Student: The target is a RovC-like DNA-binding domain from Sphingomonadaceae, with this sequence: MAVAAISADPADPDSLNLDRIAPWLAVAIGREGREHAVLSDGWHHIRIDIEEGRLTGQQAVLLHFRLQGILSSQRRLLPLRRFLDLCRRRQFSRSLFPPDPQIARLVDMLRVHDALGQGASQRDIGAALFGDARVAQDWTGSSDSLRSRVRRLVREAGCMARGGWRQLMGRRG

The starting binder is an antibody Fv: VH: EVKLEESGGGLVQPGGSMKLSCAASGFTFSRFLMDWVRQSPEKGLEWVAEILIALNNYAIHYAESVKGRFTVSRDDSKSSVYLQMNSLRAEDTGIYYCSGNNLYYWGQGTLVTVSA VL: QVVLTQSPGIMSASPGEKVTITCSASSSVNSMYWFQQKPGTSPKLWIYSTSKLKSGVPARFRGSGSGTSYSLTISRMEAEDAATYYCQQYYGNRITFGGGTKLEIK

Computed backbone of the complex, before any changes:
Amino acid sequence: MAVAAISADPADPDSLNLDRIAPWLAVAIGREGREHAVLSDGWHHIRIDIEEGRLTGQQAVLLHFRLQGILSSQRRLLPLRRFLDLCRRRQFSRSLFPPDPQIARLVDMLRVHDALGQGASQRDIGAALFGDARVAQDWTGSSDSLRSRVRRLVREAGCMARGGWRQLMGRRG
Amino acid sequence: EVKLEESGGGLVQPGGSMKLSCAASGFTFSRFLMDWVRQSPEKGLEWVAEILIALNNYAIHYAESVKGRFTVSRDDSKSSVYLQMNSLRAEDTGIYYCSGNNLYYWGQGTLVTVSA
Amino acid sequence: QVVLTQSPGIMSASPGEKVTITCSASSSVNSMYWFQQKPGTSPKLWIYSTSKLKSGVPARFRGSGSGTSYSLTISRMEAEDAATYYCQQYYGNRITFGGGTKLEIK
């Protein structure tokens, strides 16, 4: 999210003391001297781009958040909430960071690839991914059966092993 | 207590050189950007130069009126900032202040007089 | 570069008078800072972010403005308020000051 960072009296209760965010802060300097910051605990990330002023080299700043337009402002509320919660709680609020479903799918395909390399059957793979009980109940069916889901994963993992991973890694969406 | 103390001012002839020093105490010097600001009766307060911190790769900016003639530097191990002034002109005459934390802290100033 | 023009250059006020000092910018700026300087001393930050008083500044001071027009107001002049006041701004990380307003007590 984009902000202006204006020099402030450290005694101002609305100011951000830079020591409060220092444990998570990494700053990169652009060509025009613009600061680009990432706040991270290794798992969660908040990007802050300084459009005016600077975040570094001072004790305290006032942040000016720019919200304009109905749709654009709605998309900026979640990053703003993540940041304000981090400042208040001194930890990342996990509920504000939904999982990436593409990462879960990639993990499943890696597990399928490893299992195929060890000689596992498609039913064995289904049990490993979905559990024995579900495989016993849902393995066969008319449409979208577990067998059909596992067969698709095996096909995709095979494609991935033969070089398809380059195309998958390029289609981050 | 934050303290900034400038030194090295005095009388110098046009075309001469002079080096100002500023010693800082009472704060973690390496975390704060530093500025030089000068003051004359004719122009009042005039920003001269700034030097940022290690995180900014010690980036430096100069006022157009001094660019190419003045060099700012800092030594974090000595909590000090310096201003090397070359090719001095009469219009460089004034009180030179060391300032820190984006103009939040100020020293008492040191007088530089450039006169034949 | 943004040029700041202060008005008036010099003024006097009696105790209890309302004082207004103006600062005009050559192009639009986002915020204004004000410094107070007494003879023989260095400048002190007085007002930041247009309207915020630095800690320890009396409540009789007020800063206001937007765009190209900014002001510092003292609701009731006191003898200790006699000083020179400078406006200051940032633009593209460049710092410029106004020419100053010398405020005297009658």

Where does it sit?

Tutor: All the structures and binding outcomes here come from a prediction model, not from measurement. Binder residues carry HC or LC, for heavy or light chain, numbered sequentially along each; unlabelled residues are the target's.

The HC covers the loop from R54 to Q59 and reaches V27, with salt bridges from HC E50 to R54 and HC R31 to D19. The LC lies along I6 to D12, where LC K52 pairs with D12. Each variant is compared with the baseline, the best design so far.

Student: What does LC S49A do?

Tutor: It comes out ahead in the prediction and becomes the baseline. The serine grazes I6, L62 and H64; alanine grazes only the first two, and LC Y90 gains contact with S7. A methyl group probably suits those greasy neighbours better than a hydroxyl.

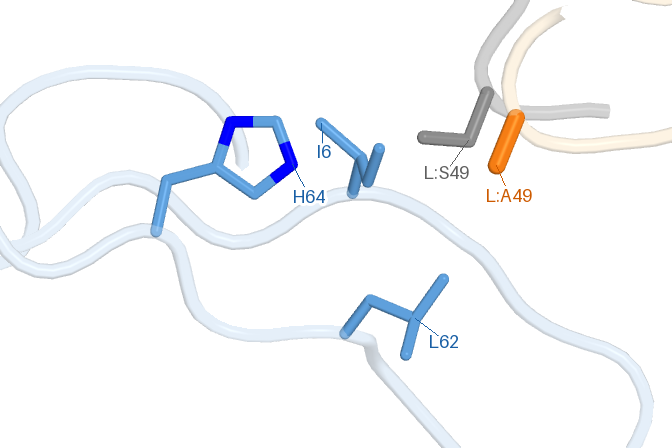
LC S49A beside I6, L62 and H64, with the old side chain gray, the new one orange and target residues blue. Dashes in these pictures mark polar contacts in a single prediction; only those that persist from model to model count as bonds in the text.

Student: And HC L55I + LC Y91H?

Tutor: That one draws level. Isoleucine rests against V27 and T56 as leucine does, a like-for-like exchange. Histidine loosens the contact with E52, while LC Y90 trades S7 for a hydrogen bond to R54. The baseline stays.

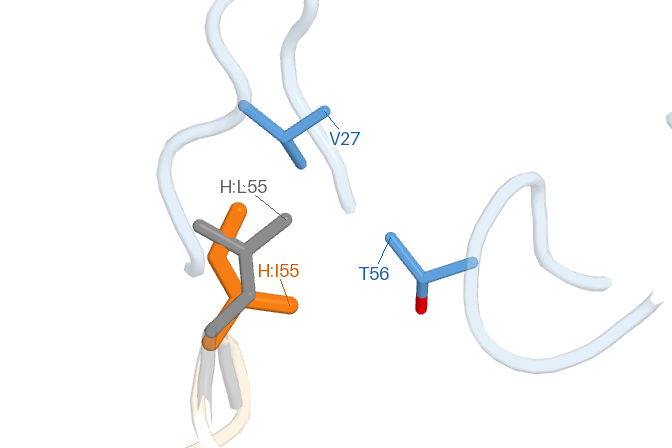
HC L55I with V27 and T56.

Student: What about LC A49G + LC Y90T?

Tutor: The prediction is about unchanged, so neither is kept. Glycine loses L62, and threonine gives up the tyrosine's contacts with I6 and S7. New contacts may compensate, including a salt bridge from LC K52 to D14 and a backbone hydrogen bond from LC G92 to E52.

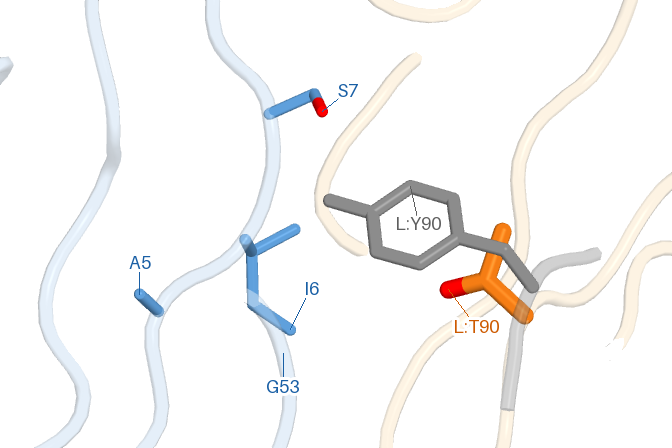
LC Y90T with A5, I6, S7 and G53.

Student: How does LC S31A + LC Y33L fare?

Tutor: It ties with the baseline, which stands. Alanine sits more firmly against I6, but leucine cannot make the tyrosine's hydrogen bond to the S7 backbone and has no lasting target contact. A gain may be cancelling a loss.

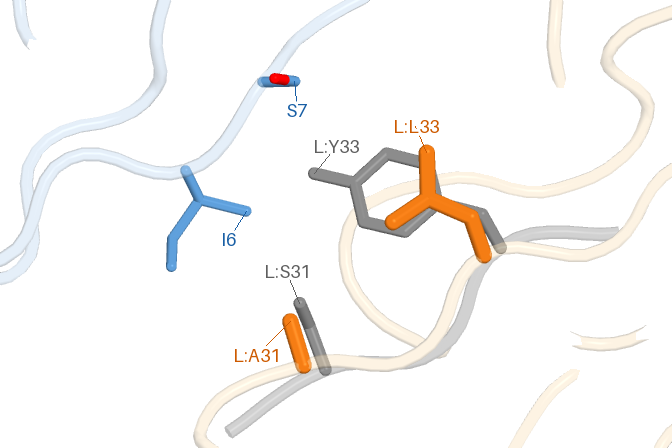
LC S31A + LC Y33L near I6 and S7.

Student: What happens with HC F32S + HC I53N?

Tutor: It comes out behind and is dropped. The phenylalanine lies against Q58 and Q59, and the isoleucine against G57; their polar replacements only brush the loop. HC N101 also loses its hydrogen bond to the Q59 backbone. Reduced nonpolar cover is a likely cause, though either mutation could be responsible.

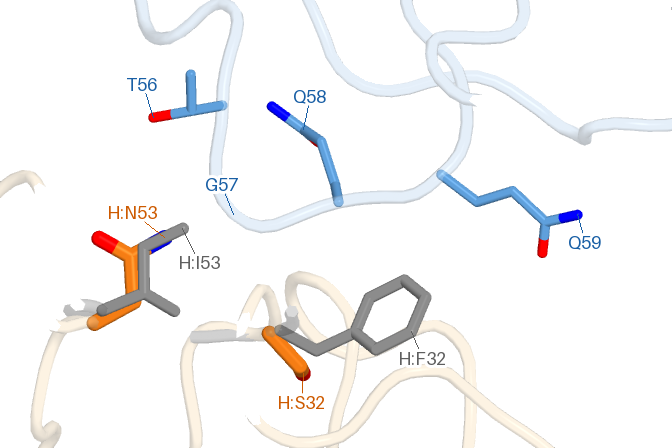
HC F32S + HC I53N along T56 to Q59.

Student: And LC A49T + LC K52T?

Tutor: This pair falls far behind, and the model cannot place it reliably, so there are no new contacts to read. Threonine cannot replace the lysine's salt bridge to D12, and its branch might crowd I6 and L62 at LC 49. Both explanations are inferences.

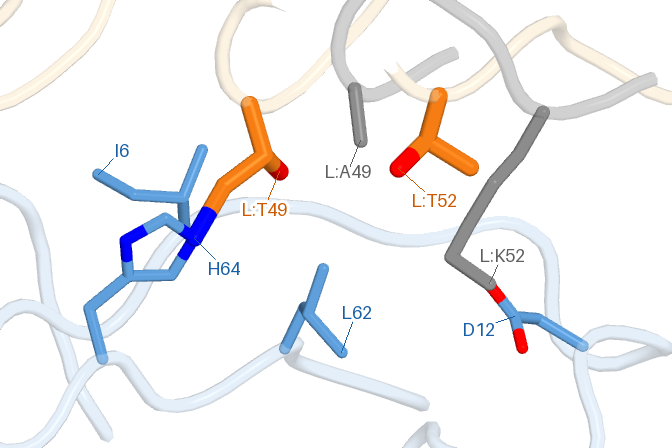
LC A49T + LC K52T with I6, D12, L62 and H64.

Student: What does HC L55I + LC Y48F give?

Tutor: A draw, leaving the baseline in place. Isoleucine again keeps V27 and T56. Phenylalanine still covers A8, D9 and D12 but loses the hydrogen bond to D12, while LC K52 picks up D14. The ring seems to matter more than its hydroxyl.

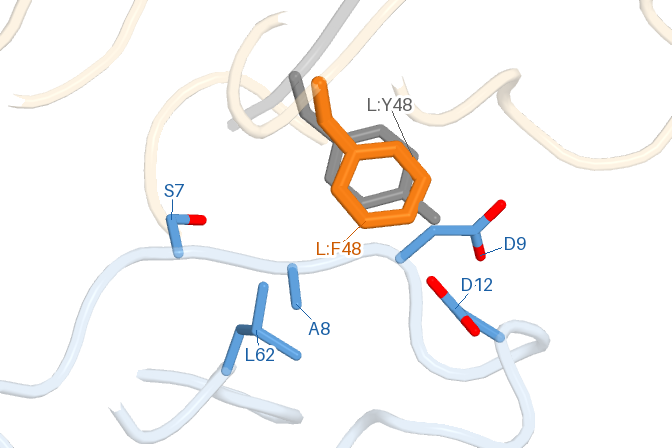
LC Y48F with A8, D9, D12 and their neighbours.

Student: How about LC N30A + LC Y48R?

Tutor: It lands far behind in the prediction, with no trustworthy placement. The asparagine only skims E52 in the baseline, so I suspect the loss of the ring over A8, D9 and D12. Arginine's charge complements aspartates, but its flexible chain may fit poorly. The pair cannot settle that.

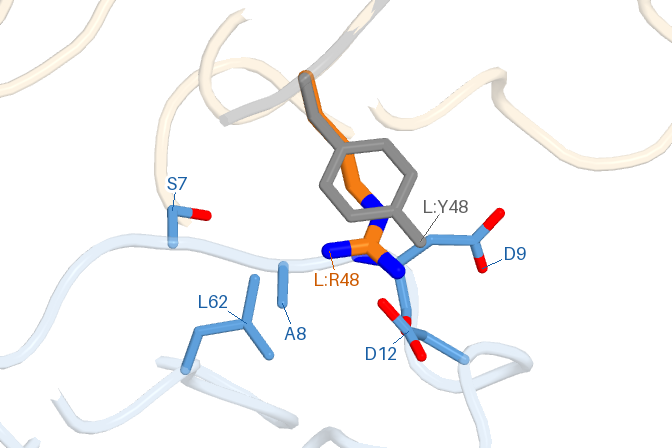
LC Y48R laid onto the baseline's pose, near A8, D9 and D12.

Student: What about HC L55M + LC S31V?

Tutor: This variant comes out ahead, and both mutations enter the baseline. Methionine keeps V27 and T56, while valine makes firm contact with I6, which serine only grazes. HC L52 also gains R54, though LC Y90 loses S7. Nonpolar contact with I6 is a plausible benefit, but neither mutation is isolated.

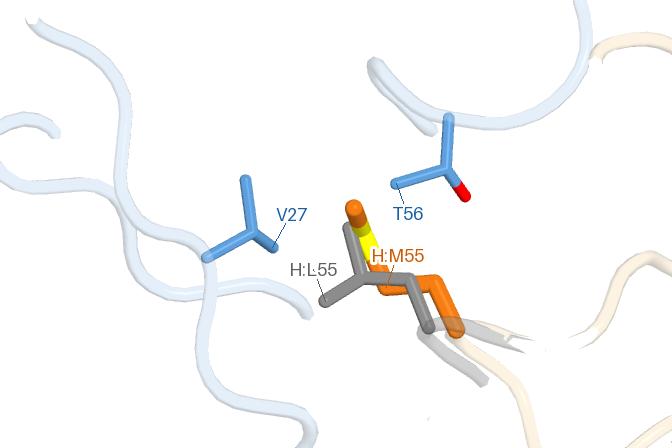
HC L55M with V27 and T56.

Student: And HC M55F?

Tutor: It comes out behind, so methionine stays. The ring keeps V27 and T56 and adds A28 and I29, so lost contacts there don't explain the result. Perhaps a rigid aromatic group fits this strand less comfortably than an aliphatic chain. Touching more need not improve predicted binding.

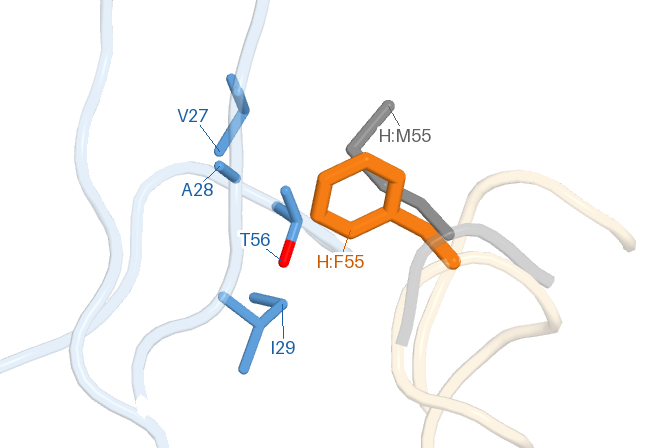
HC M55F with V27, A28, I29 and T56.

Student: What does HC Y104K + LC A49L do?

Tutor: The prediction puts it far behind and leaves its position uncertain. In the baseline, the tyrosine lies over D9 and P10 and hydrogen-bonds to D9. Lysine offers charge but no flat face for the proline, and leucine may be too big beside I6 and L62. Either could be the cause.

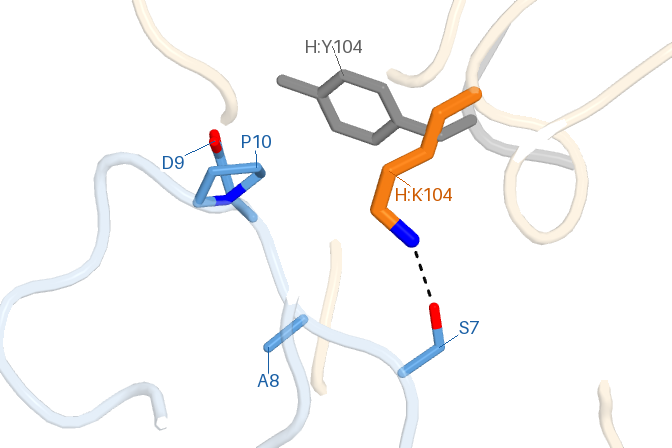
HC Y104K beside S7 to P10.

Student: And HC F32N + LC K52N?

Tutor: That falls behind and is not kept. At HC 32, asparagine leaves Q58 and Q59 and just grazes G57. At LC 52, it loses the D12 salt bridge and hardly reaches L62. Each position has now changed in two losing pairs, which suggests both matter without separating their effects.

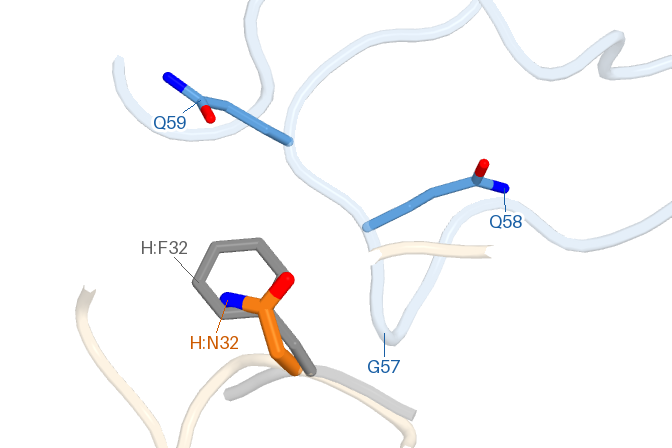
HC F32N with G57, Q58 and Q59.

Student: How does HC L52N + HC N102S fare?

Tutor: It moves ahead in the prediction and becomes the baseline. HC 52 exchanges nonpolar contact with R54 for a hydrogen bond to T56. Serine at HC 102 keeps hydrogen bonds to S7 and Q58 and adds one to R54. HC M55 also reaches L25, while LC N30 loses a hydrogen bond to E52. Compact polar groups seem to suit this loop's polar side chains, though the credit belongs to the pair.

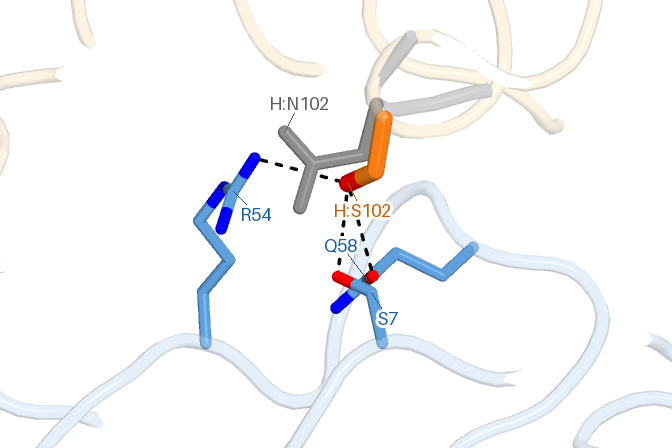
HC N102S among S7, R54 and Q58.

Student: What about LC Y33F + LC Y48F?

Tutor: It holds even, and the tyrosines stay. Hydrogen bonds to the S7 backbone and D12 go with the hydroxyls, and LC S55 loses one to D9. The rings still cover S7, A8, D9 and D12, and LC F33 adds I6, which may explain the tolerance.

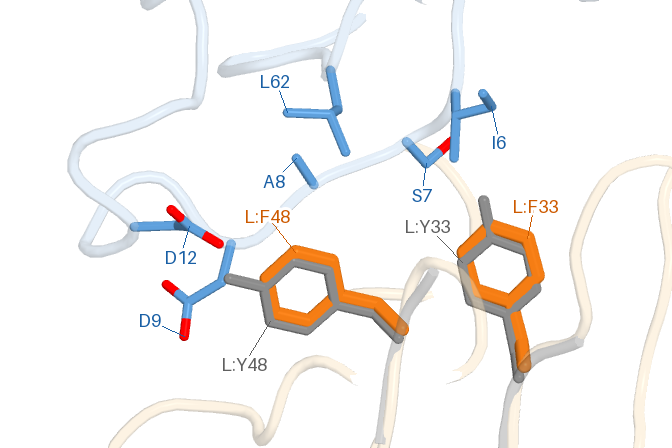
LC Y33F + LC Y48F with I6 to D9, D12 and L62.

Student: And LC V31A + LC Y90H?

Tutor: It comes out level, so the baseline remains. Alanine eases away from I6, but histidine, leaving the tyrosine's G53 and R54, meets I6 and hydrogen-bonds to S7. LC N93 takes over G53 and R54, while HC S102 loses its bonds to S7 and R54. The contacts appear to be redistributed without net gain.

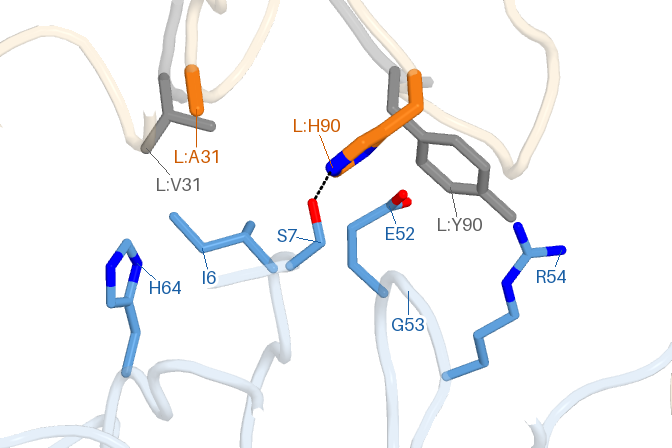
LC V31A + LC Y90H with I6, S7, G53 and R54.

Student: Which design is best overall?

Tutor: The one carrying HC L52N + HC L55M + HC N102S + LC S31V + LC S49A. It comes out far ahead of the start, with a confidently predicted interface: VH: EVKLEESGGGLVQPGGSMKLSCAASGFTFSRFLMDWVRQSPEKGLEWVAEINIAMNNYAIHYAESVKGRFTVSRDDSKSSVYLQMNSLRAEDTGIYYCSGNSLYYWGQGTLVTVSA VL: QVVLTQSPGIMSASPGEKVTITCSASSSVNVMYWFQQKPGTSPKLWIYATSKLKSGVPARFRGSGSGTSYSLTISRMEAEDAATYYCQQYYGNRITFGGGTKLEIK

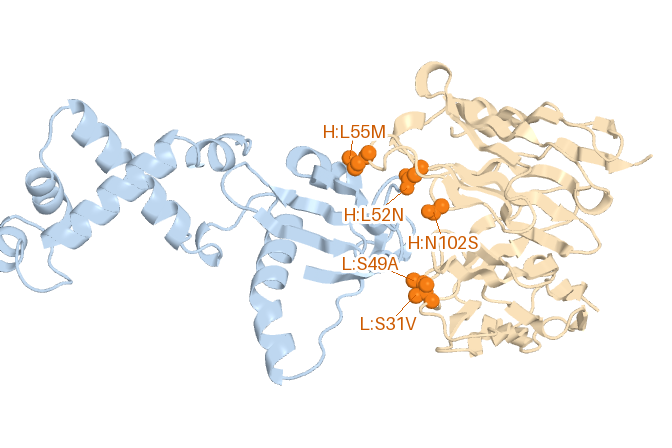
The final complex, with the target pale blue, the binder pale orange and side chains that differ from the start as orange spheres.

Student: So what does this target want from a binder?

Tutor: Around I6, the predictions favor small nonpolar side chains: alanine at LC 49 and probably valine at LC 31. Along A8 to D12, they favor rings at LC 48 and HC 104, and lysine at LC 52. The hydroxyls at LC 33 and LC 48 look dispensable, and LC 90 accepts varied residues.

At the R54 to Q59 loop, they favor phenylalanine at HC 32 and compact hydrogen bonders at HC 52 and HC 102, with an aliphatic chain such as methionine at HC 55 beside V27. The HC E50 and HC R31 salt bridges persist, but no variant tests them.

They disfavor phenylalanine at HC 55. On the weaker evidence of paired mutations, also avoid enlarging LC 49, removing the LC 52 charge, making HC 32 or HC 53 polar, or trading the rings beside D9 for positive charges.